User: The target is a helix-turn-helix type 11 domain-containing protein from the DPANN group.

Target sequence: MAKLERVIAETKEILRKDTRGLTIREISEKTKVSRITAAMALMKLEGAELIDVRVIGNCKLHYLKYGK

Starting antibody Fv: VH: QVQLVESGGGVVRPGRSLRLSCAASGFTFSSYEMNWVRQAPGKGLEWVAYINYDGGRKYYRDSVKGRFTISRDDSKNTLYLQMNSLRTEDTAVYYCARGPQYSSSGGGIEYGLAVWGLGTTVTVSS VL: DIVMTQSPLSLSVTPGEPASISCRSSQSLLFSNGYALVDWYLQKPGHSPQLLIYLASNRASGVPDRFSGSGSGTEYTLKISRVEAEDVGVYYCMQELYFPYTFGQGTKLEIK

Predicted structure:
Amino acid sequence: MAKLERVIAETKEILRKDTRGLTIREISEKTKVSRITAAMALMKLEGAELIDVRVIGNCKLHYLKYGK
Amino acid sequence: QVQLVESGGGVVRPGRSLRLSCAASGFTFSSYEMNWVRQAPGKGLEWVAYINYDGGRKYYRDSVKGRFTISRDDSKNTLYLQMNSLRTEDTAVYYCARGPQYSSSGGGIEYGLAVWGLGTTVTVSS
Amino acid sequence: DIVMTQSPLSLSVTPGEPASISCRSSQSLLFSNGYALVDWYLQKPGHSPQLLIYLASNRASGVPDRFSGSGSGTEYTLKISRVEAEDVGVYYCMQELYFPYTFGQGTKLEIK
């Protein structure tokens, strides 16, 4: 899964630079992949305990965990 | 009755440390985000620090990063602010403020800093 | 950091008359789900701040209906339909969408 691994790495770097939190849609737009692929990348990062999630209404903001 | 009570303020010289506590009662403390907000004499409100419901996410205003540490002990229903390397510009009344409740659905939640303590005064002077 | 700019900074109002306070943000505070993460607080003389409005337009529990909030994007307004003596104090807007959370400078409301 070279594409997904690239998107995971890009997503991590994006979250490192933008600490205000990003939605799946914003990650999809910045990485230029489908929302499904962006969601998979964020799920992988969440499972690895590298990101945290803030819920606002029905939407989630994703953040890189402190020191990651 | 929902209540927040701060303590630990005092008069100290620059470079010293203080630890503020905020005792919570009347609600499920472990379910809420918590904040510290300060107000210098005659000045406006200034957000200082945030901690999420489980302590896994913390944020600070730039002027206190590396010097202040927010933490929580849910077994004691207490929020803390450890303030090291204090400066005269840290002189303020420090408020403990309850943010939104954690909800996986996000629905029906009152946002904002809905509950405030009475504040504890920190004076940093030489 | 998002700058919140309040206008006016001071307001003197005859009892029973309306009052309006604006808050302008340096970036849009409208979140993708339609929520505007702007709050309004009142600090009465000698008291802690109290929440009046959250999500730009929702009154907090116990807040009289003469207080209302509106706005979207970068422009937000708090209105008091008929000012009463108990409304005296300093009003602050705050954004809670992006860290660090930031307050406006405050608007002091006095009775004329």
């Amino acid at each position: 899964m070279a594409k997904l691994e690239r998107v995971i790495a890009e997503t991590k770097e994006i979250l490192r630079k933008d600490t205000r939190g990003l939605t799946i849609r914003e990650i999809s737009e910045k990485t230029k992949v489908s929302r499904i692929t962006a969601a998979m990348a964020l799920m992988k990062l969440e499972g690895a305990e590298l990101i945290d999630v803030r819920v606002i209404g029905n939407c989630k903001l994703h953040y890189l965990k402190y020191g990651k | 009755q929902v209540q927040l009570v701060e303590s630990g303020g005092g008069v100290v010289r620059p470079g010293r440390s203080l630890r503020l506590s905020c005792a919570a009662s009347g609600f499920t403390f472990s379910s809420y985000e918590m904040n510290w907000v300060r107000q210098a004499p005659g000045k406006g409100l200034e957000w200082v620090a945030y901690i999420n419901y489980d302590g896994g996410r913390k944020y600070y205003r730039d002027s206190v990063k590396g010097r202040f540490t927010i933490s929580r002990d849910d077994s004691k229903n207490t929020l803390y602010l450890q303030m090291n390397s204090l400066r005269t510009e840290d002189t303020a009344v420090y408020y403990c403020a309850r943010g939104p409740q954690y909800s996986s659905s996000g629905g029906g939640i009152e946002y904002g800093l809905a509950v405030w303590g009475l504040g504890t005064t920190v004076t940093v002077s030489s | 950091d998002i700058v919140m700019t309040q206008s006016p900074l001071s307001l003197s109002v005859t009892p029973g008359e309306p009052a309006s306070i604006s808050c302008r943000s340096s970036q849009s505070l409208l979140f993708s789900n339609g929520y505007a993460l702007v709050d309004w607080y009142l600090q009465k003389p000698g008291h802690s701040p109290q929440l009046l409005i959250y999500l730009a337009s929702n009154r907090a529990s116990g807040v009289p209906d003469r207080f209302s909030g509106s706005g979207s994007g970068t422009e937000y307004t708090l209105k008091i339909s008929r000012v009463e003596a108990e409304d005296v104090g300093v009003y602050y807007c705050m954004q809670e969408l992006y860290f660090p959370y930031t307050f406006g400078q405050g608007t002091k409301l006095e009775i004329k």

Model: Every structure and outcome here reflects a computed prediction of the interface, not a laboratory measurement.

User: Numbering each chain sequentially, what comes of VH arginine 57 to glutamine, VH serine 105 to glycine and VL tyrosine 35 to alanine?

Model: The starting design, our baseline, has no reliable placement on the target, so its contacts are unknown. This candidate scores below it and is also unplaced.

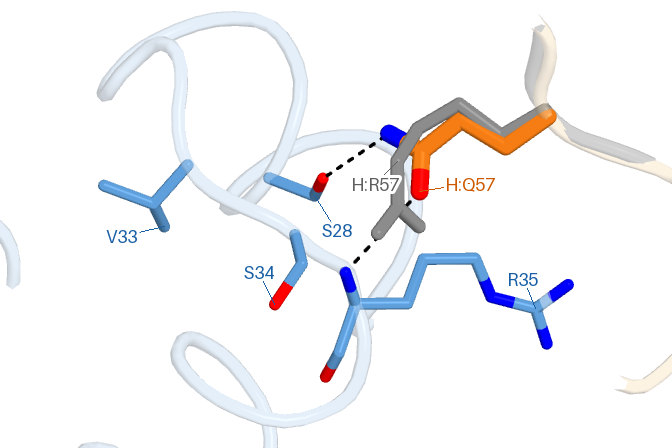
VH arginine 57 (gray, overlaid on the new pose) to glutamine (orange), with target Ser28, Val33, Ser34 and Arg35 (blue). In every panel, a dashed line is a polar contact in that particular model; only those that persist from model to model count as bonds in the text.

User: And VH tyrosine 111 to leucine with VL tyrosine 101 to glutamate?

Model: Neither tyrosine has known partners. The pair underperforms in silico, with no dependable structure to explain why.

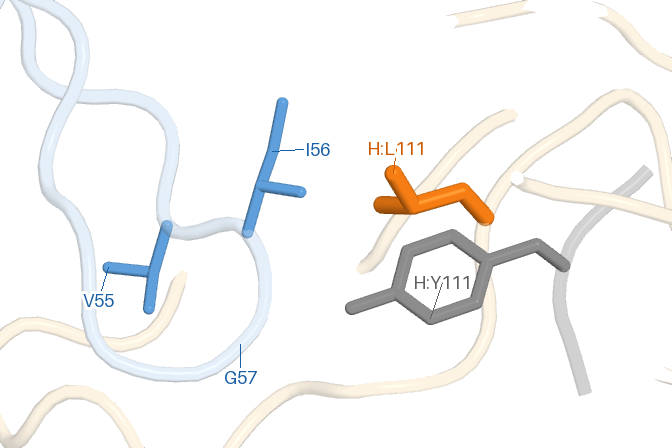
VH tyrosine 111 to leucine, with target Val55, Ile56 and Gly57.

User: What about VH asparagine 52 to histidine, VH tyrosine 111 to histidine and VL serine 32 to tyrosine?

Model: The original contacts are again unknown. Predicted binding is reduced, and the placement stays uncertain.

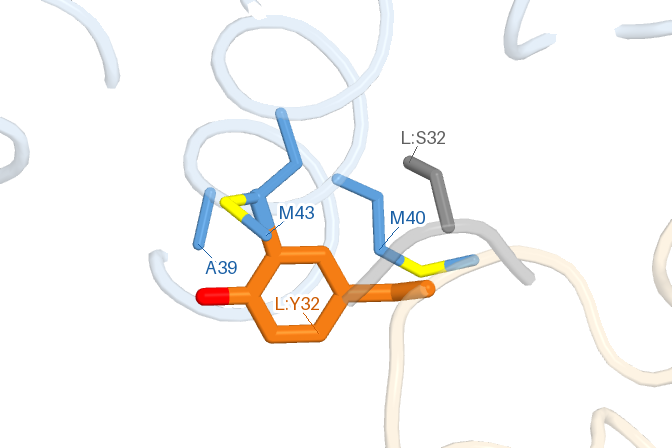
VL serine 32 to tyrosine, overlaid on the new pose, with target Ala39, Met40 and Met43.

User: VH tyrosine 102 to histidine, VL phenylalanine 31 to isoleucine and VL serine 32 to aspartate?

Model: From the same unplaced start, this candidate comes out far ahead in the prediction and becomes the baseline. VL Ile31 rests against target Ile56, Cys59 and Leu61. VL Asp32 hydrogen-bonds to target Thr23 and forms a salt bridge with Arg25, despite nearby Glu26. VH His102 makes no lasting contact. A hydrophobic patch beside a charge pair plausibly anchors the antibody, though no replacement is tested alone.

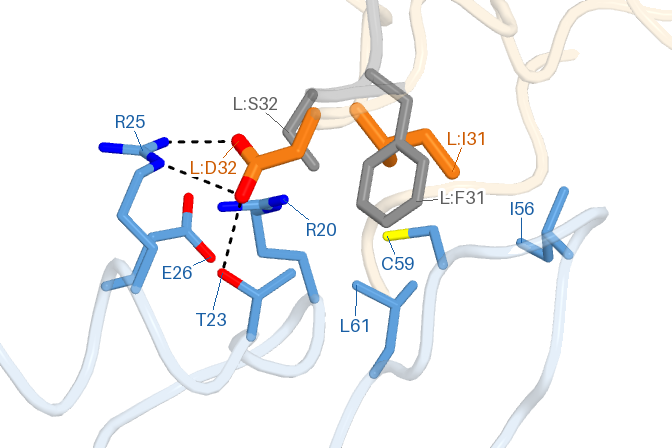
VL phenylalanine 31 to isoleucine and serine 32 to aspartate, with target Thr23, Arg25, Ile56, Cys59 and Leu61.

User: In VL, aspartate 32 to serine, asparagine 33 to aspartate and tyrosine 98 to lysine?

Model: VL Asp32 holds target Thr23 and Arg25, VL Asn33 hydrogen-bonds to target Asn58 and the Ile56 backbone, and VL Tyr98 lies against target Arg20. The candidate scores below the baseline. VL Lys98 keeps its partner, but the other two only graze the target, so lost polar bonds are the likely cost.

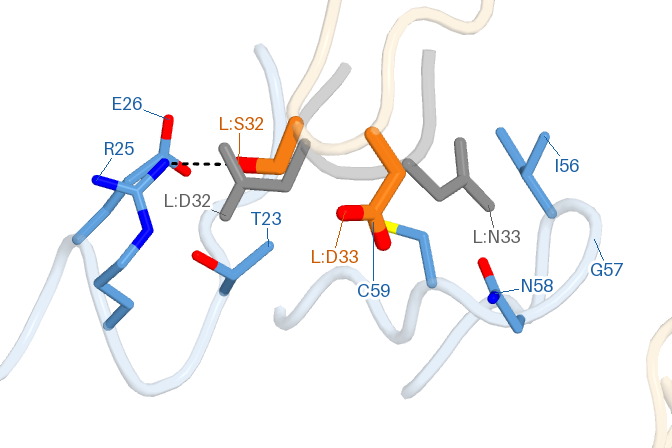
VL aspartate 32 to serine and asparagine 33 to aspartate, with target Thr23, Arg25 and Asn58.

User: Also in VL, isoleucine 31 to tyrosine, asparagine 33 to leucine and leucine 55 to alanine?

Model: All three original residues contact target Ile56. Predicted binding is greatly reduced, and the placement becomes unreliable. Tyrosine may crowd the patch, while the other replacements remove hydrogen bonding and packing.

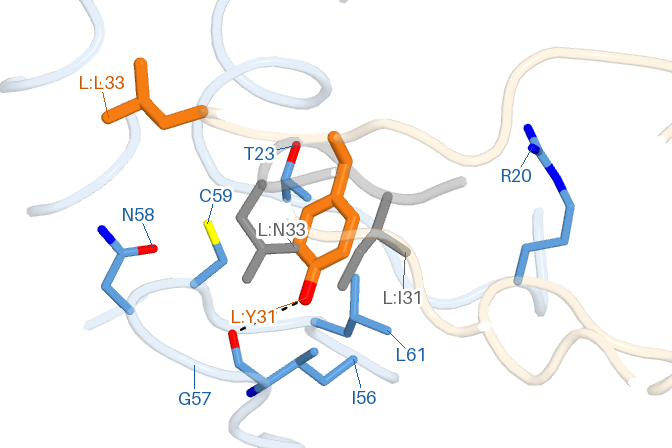
VL isoleucine 31 to tyrosine and asparagine 33 to leucine, with target Ile56, Asn58, Cys59 and Leu61.

User: VH tyrosine 53 to histidine, VH arginine 57 to lysine and VL isoleucine 31 to valine?

Model: VH Tyr53 brushes target Asp52, VH Arg57 pairs with that aspartate and meets target Tyr63, and VL Ile31 covers the hydrophobic patch. This candidate falls far behind in the prediction. VH Lys57 lacks the salt bridge and VL Val31 misses target Ile56, suggesting that reach matters even between similar side chains.

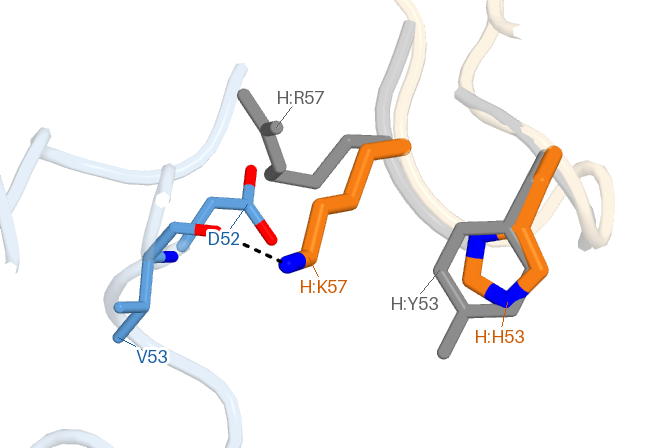
VH arginine 57 to lysine and tyrosine 53 to histidine, overlaid on the new pose, with target Asp52 and Val53.

User: How do VH asparagine 52 to glutamate and VH tyrosine 111 to histidine fare?

Model: The asparagine hydrogen-bonds to target Asp52; the tyrosine bonds to the target's Val55 backbone and leans on Ile56. The candidate underperforms heavily in silico, with no trustworthy placement. Repulsion between the glutamate and target Asp52 may contribute.

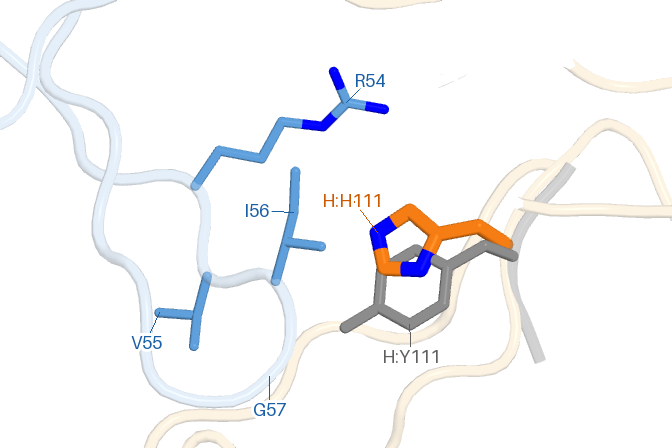
VH tyrosine 111 to histidine, with target Arg54 through Gly57.

User: VH aspartate 54 to glycine with VL leucine 97 to histidine?

Model: The aspartate forms a salt bridge with target Lys65, and the leucine touches target Arg20. The result scores far below the baseline. VL His97 adds a bond to the target's Arg20 backbone, but losing the salt bridge and VH Gly56's backbone bond with target Tyr66 probably outweighs it.

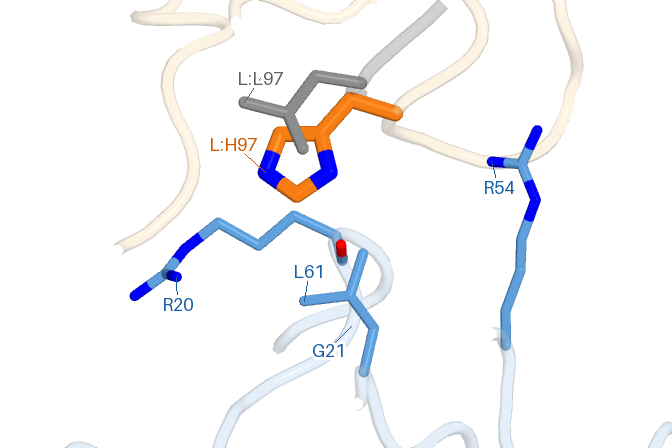
VL leucine 97 to histidine, with target Arg20, Gly21, Arg54 and Leu61.

User: In VH, arginine 57 to methionine, serine 103 to tryptophan and tyrosine 111 to valine, plus VL glutamate 96 to tyrosine?

Model: The arginine and glutamate pair with target Asp52 and Arg54 respectively, the tyrosine holds target Val55 and Ile56, and the serine has no steady partner. Predicted binding is reduced. The antibody shifts and both salt bridges vanish, which new packing, including VH Trp103 on target Val55, apparently cannot offset.

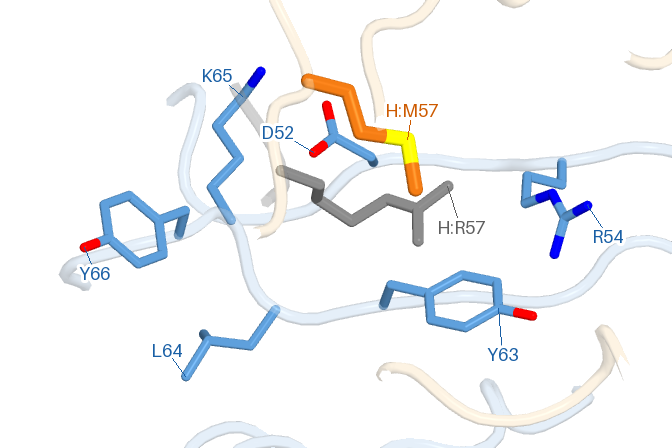
VH arginine 57 to methionine, with target Asp52, Arg54 and Tyr63.

User: VL asparagine 33 to glutamate with VL tyrosine 101 to arginine?

Model: The asparagine contacts target Ile56, Asn58 and Cys59; the tyrosine skims target Arg54. This candidate outperforms in silico and becomes the baseline. VL Glu33 rests on target Asn58, while VL Tyr35 gains a bond to that residue's backbone and packing against target Cys59. These gains may compensate for placing VL Arg101 near the likewise positive target Arg54.

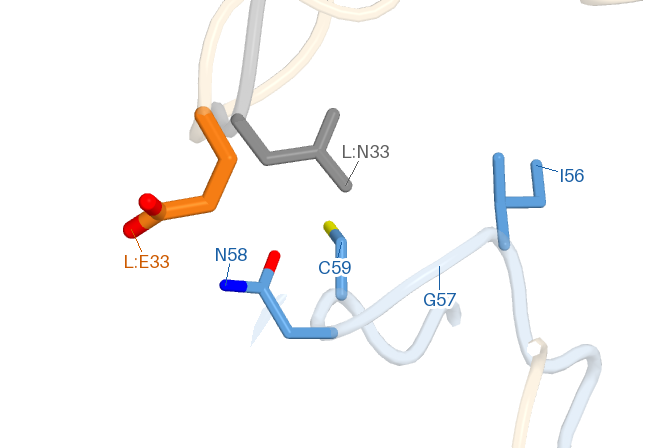
VL asparagine 33 to glutamate, with target Ile56 through Cys59.

User: In VH, asparagine 52 to aspartate and serine 103 to arginine; in VL, aspartate 32 to serine and tyrosine 98 to proline?

Model: In order, the originals bond to target Asp52, graze Val55, hold Thr23 and Arg25, and cover Arg20. The candidate comes out far behind in the prediction. VH Asp52 disengages, VL Ser32 offers target Arg25 only a hydrogen bond, and VL Pro98 leaves target Arg20. The losses probably add up.

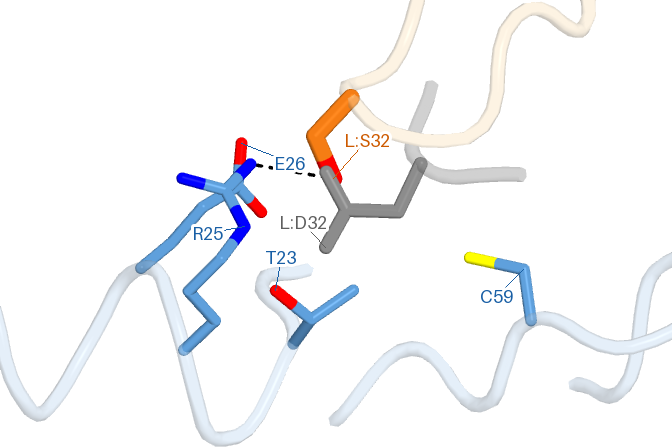
VL aspartate 32 to serine, with target Thr23, Arg25 and Glu26.

User: VL leucine 37 to tyrosine with VL leucine 97 to valine?

Model: These leucines touch target Ile56 and Arg20 respectively. Predicted binding is sharply reduced. Both contacts survive and VL Tyr37 bonds to target Arg54, but VL Glu96 loses its backbone bond there and VL Ile31 leaves target Cys59. The bulky ring may displace its neighbors.

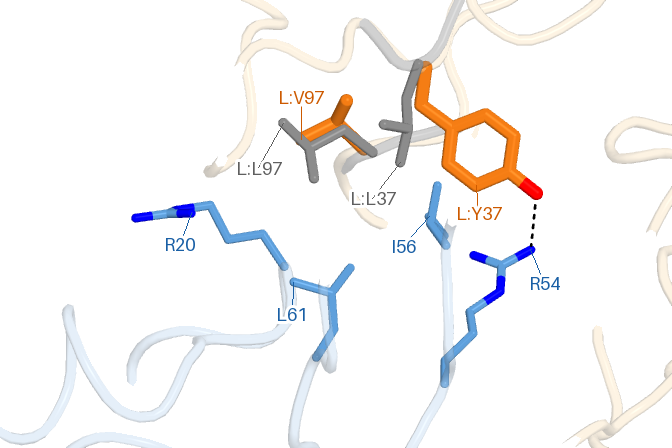
VL leucine 37 to tyrosine and leucine 97 to valine, with target Arg20, Arg54 and Ile56.

User: VH asparagine 52 to aspartate and serine 103 to arginine again, now with VL aspartate 32 to glycine and tyrosine 98 to histidine?

Model: The original target partners remain Asp52, Val55, Thr23, Arg25 and Arg20. This scores far below the baseline. VH Asp52 sits near target Asp52, which loses its salt bridge with VH Arg57, and VL Gly32 cannot pair with target Arg25. Poorer charge matching is the likely cause.

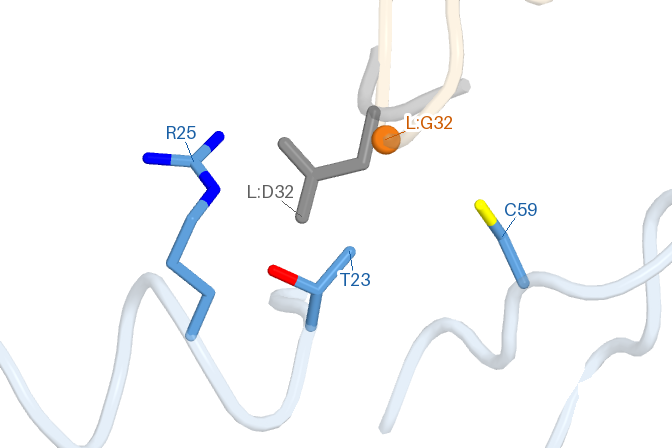
VL aspartate 32 to glycine, with target Thr23, Arg25 and Cys59.

User: In VH, tyrosine 53 to isoleucine, isoleucine 109 to glycine and tyrosine 111 to glutamine, plus VL valine 38 to leucine?

Model: Only VH Tyr111 engages firmly, at target Val55 and Ile56. Predicted binding is improved, and all four replacements join the baseline. VH Gln111 stays against target Ile56 and hydrogen-bonds to Arg54, while VH His102 now bonds to target Asp52 and the Val53 backbone. The other three replacements make no steady contact but might adjust loop shape.

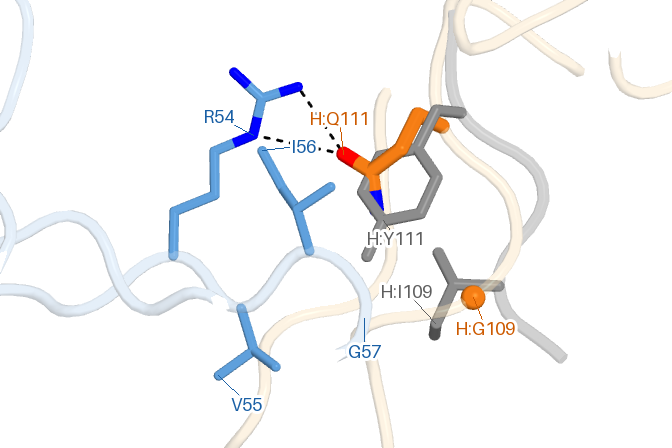
VH tyrosine 111 to glutamine and isoleucine 109 to glycine, with target Arg54 through Gly57.

User: In VH, glycine 56 to asparagine, histidine 102 to tyrosine and serine 103 to arginine, plus VL leucine 97 to phenylalanine?

Model: In order, the originals meet target Tyr66, Asp52 and Val53, Val55, and Arg20. The candidate underperforms in silico. VH Tyr102 lacks the hydrogen bond to target Asp52, and VH Arg103 pairs with target Glu46 but approaches positive Lys60. Their loop also releases target Ile56 and Gly57, which may explain the decline.

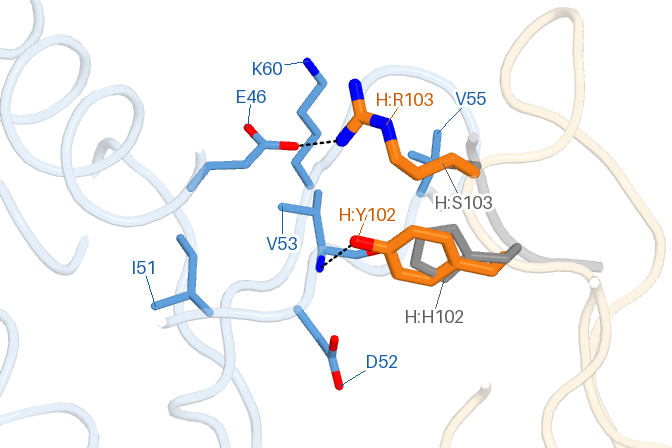
VH histidine 102 to tyrosine and serine 103 to arginine, with target Glu46, Asp52, Val53 and Lys60.

User: Which design is best overall?

Model: The current baseline, predicted to be far ahead of the start. It carries VH Ile53, His102, Gly109 and Gln111, and VL Ile31, Asp32, Glu33, Leu38 and Arg101.

Its sequence: VH: QVQLVESGGGVVRPGRSLRLSCAASGFTFSSYEMNWVRQAPGKGLEWVAYINIDGGRKYYRDSVKGRFTISRDDSKNTLYLQMNSLRTEDTAVYYCARGPQHSSSGGGGEQGLAVWGLGTTVTVSS VL: DIVMTQSPLSLSVTPGEPASISCRSSQSLLIDEGYALLDWYLQKPGHSPQLLIYLASNRASGVPDRFSGSGSGTEYTLKISRVEAEDVGVYYCMQELYFPRTFGQGTKLEIK

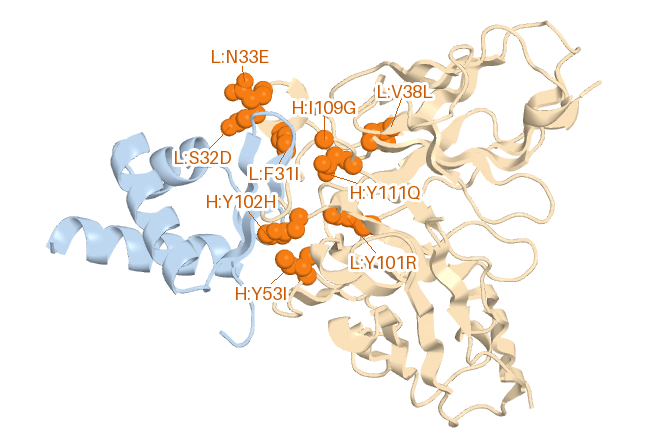
The final complex, with the target pale blue, the binder pale orange and replaced side chains as orange spheres.

User: What does this target want from a binder?

Model: The predictions favor aliphatic packing around target Ile56, from VL Ile31, Leu37 and Leu55, with complementary charges nearby: VL Asp32 for target Arg25, VL Glu96 for target Arg54, VH Asp54 for target Lys65 and VH Arg57 for target Asp52. They also favor hydrogen-bonding side chains, with VH Asn52 and His102 at target Asp52 and VH Gln111 at target Arg54.

They disfavor acids at VH 52, tyrosine at VL 31 or 37, and trading salt bridges for packing. Because the replacements come in groups, each preference remains an inference.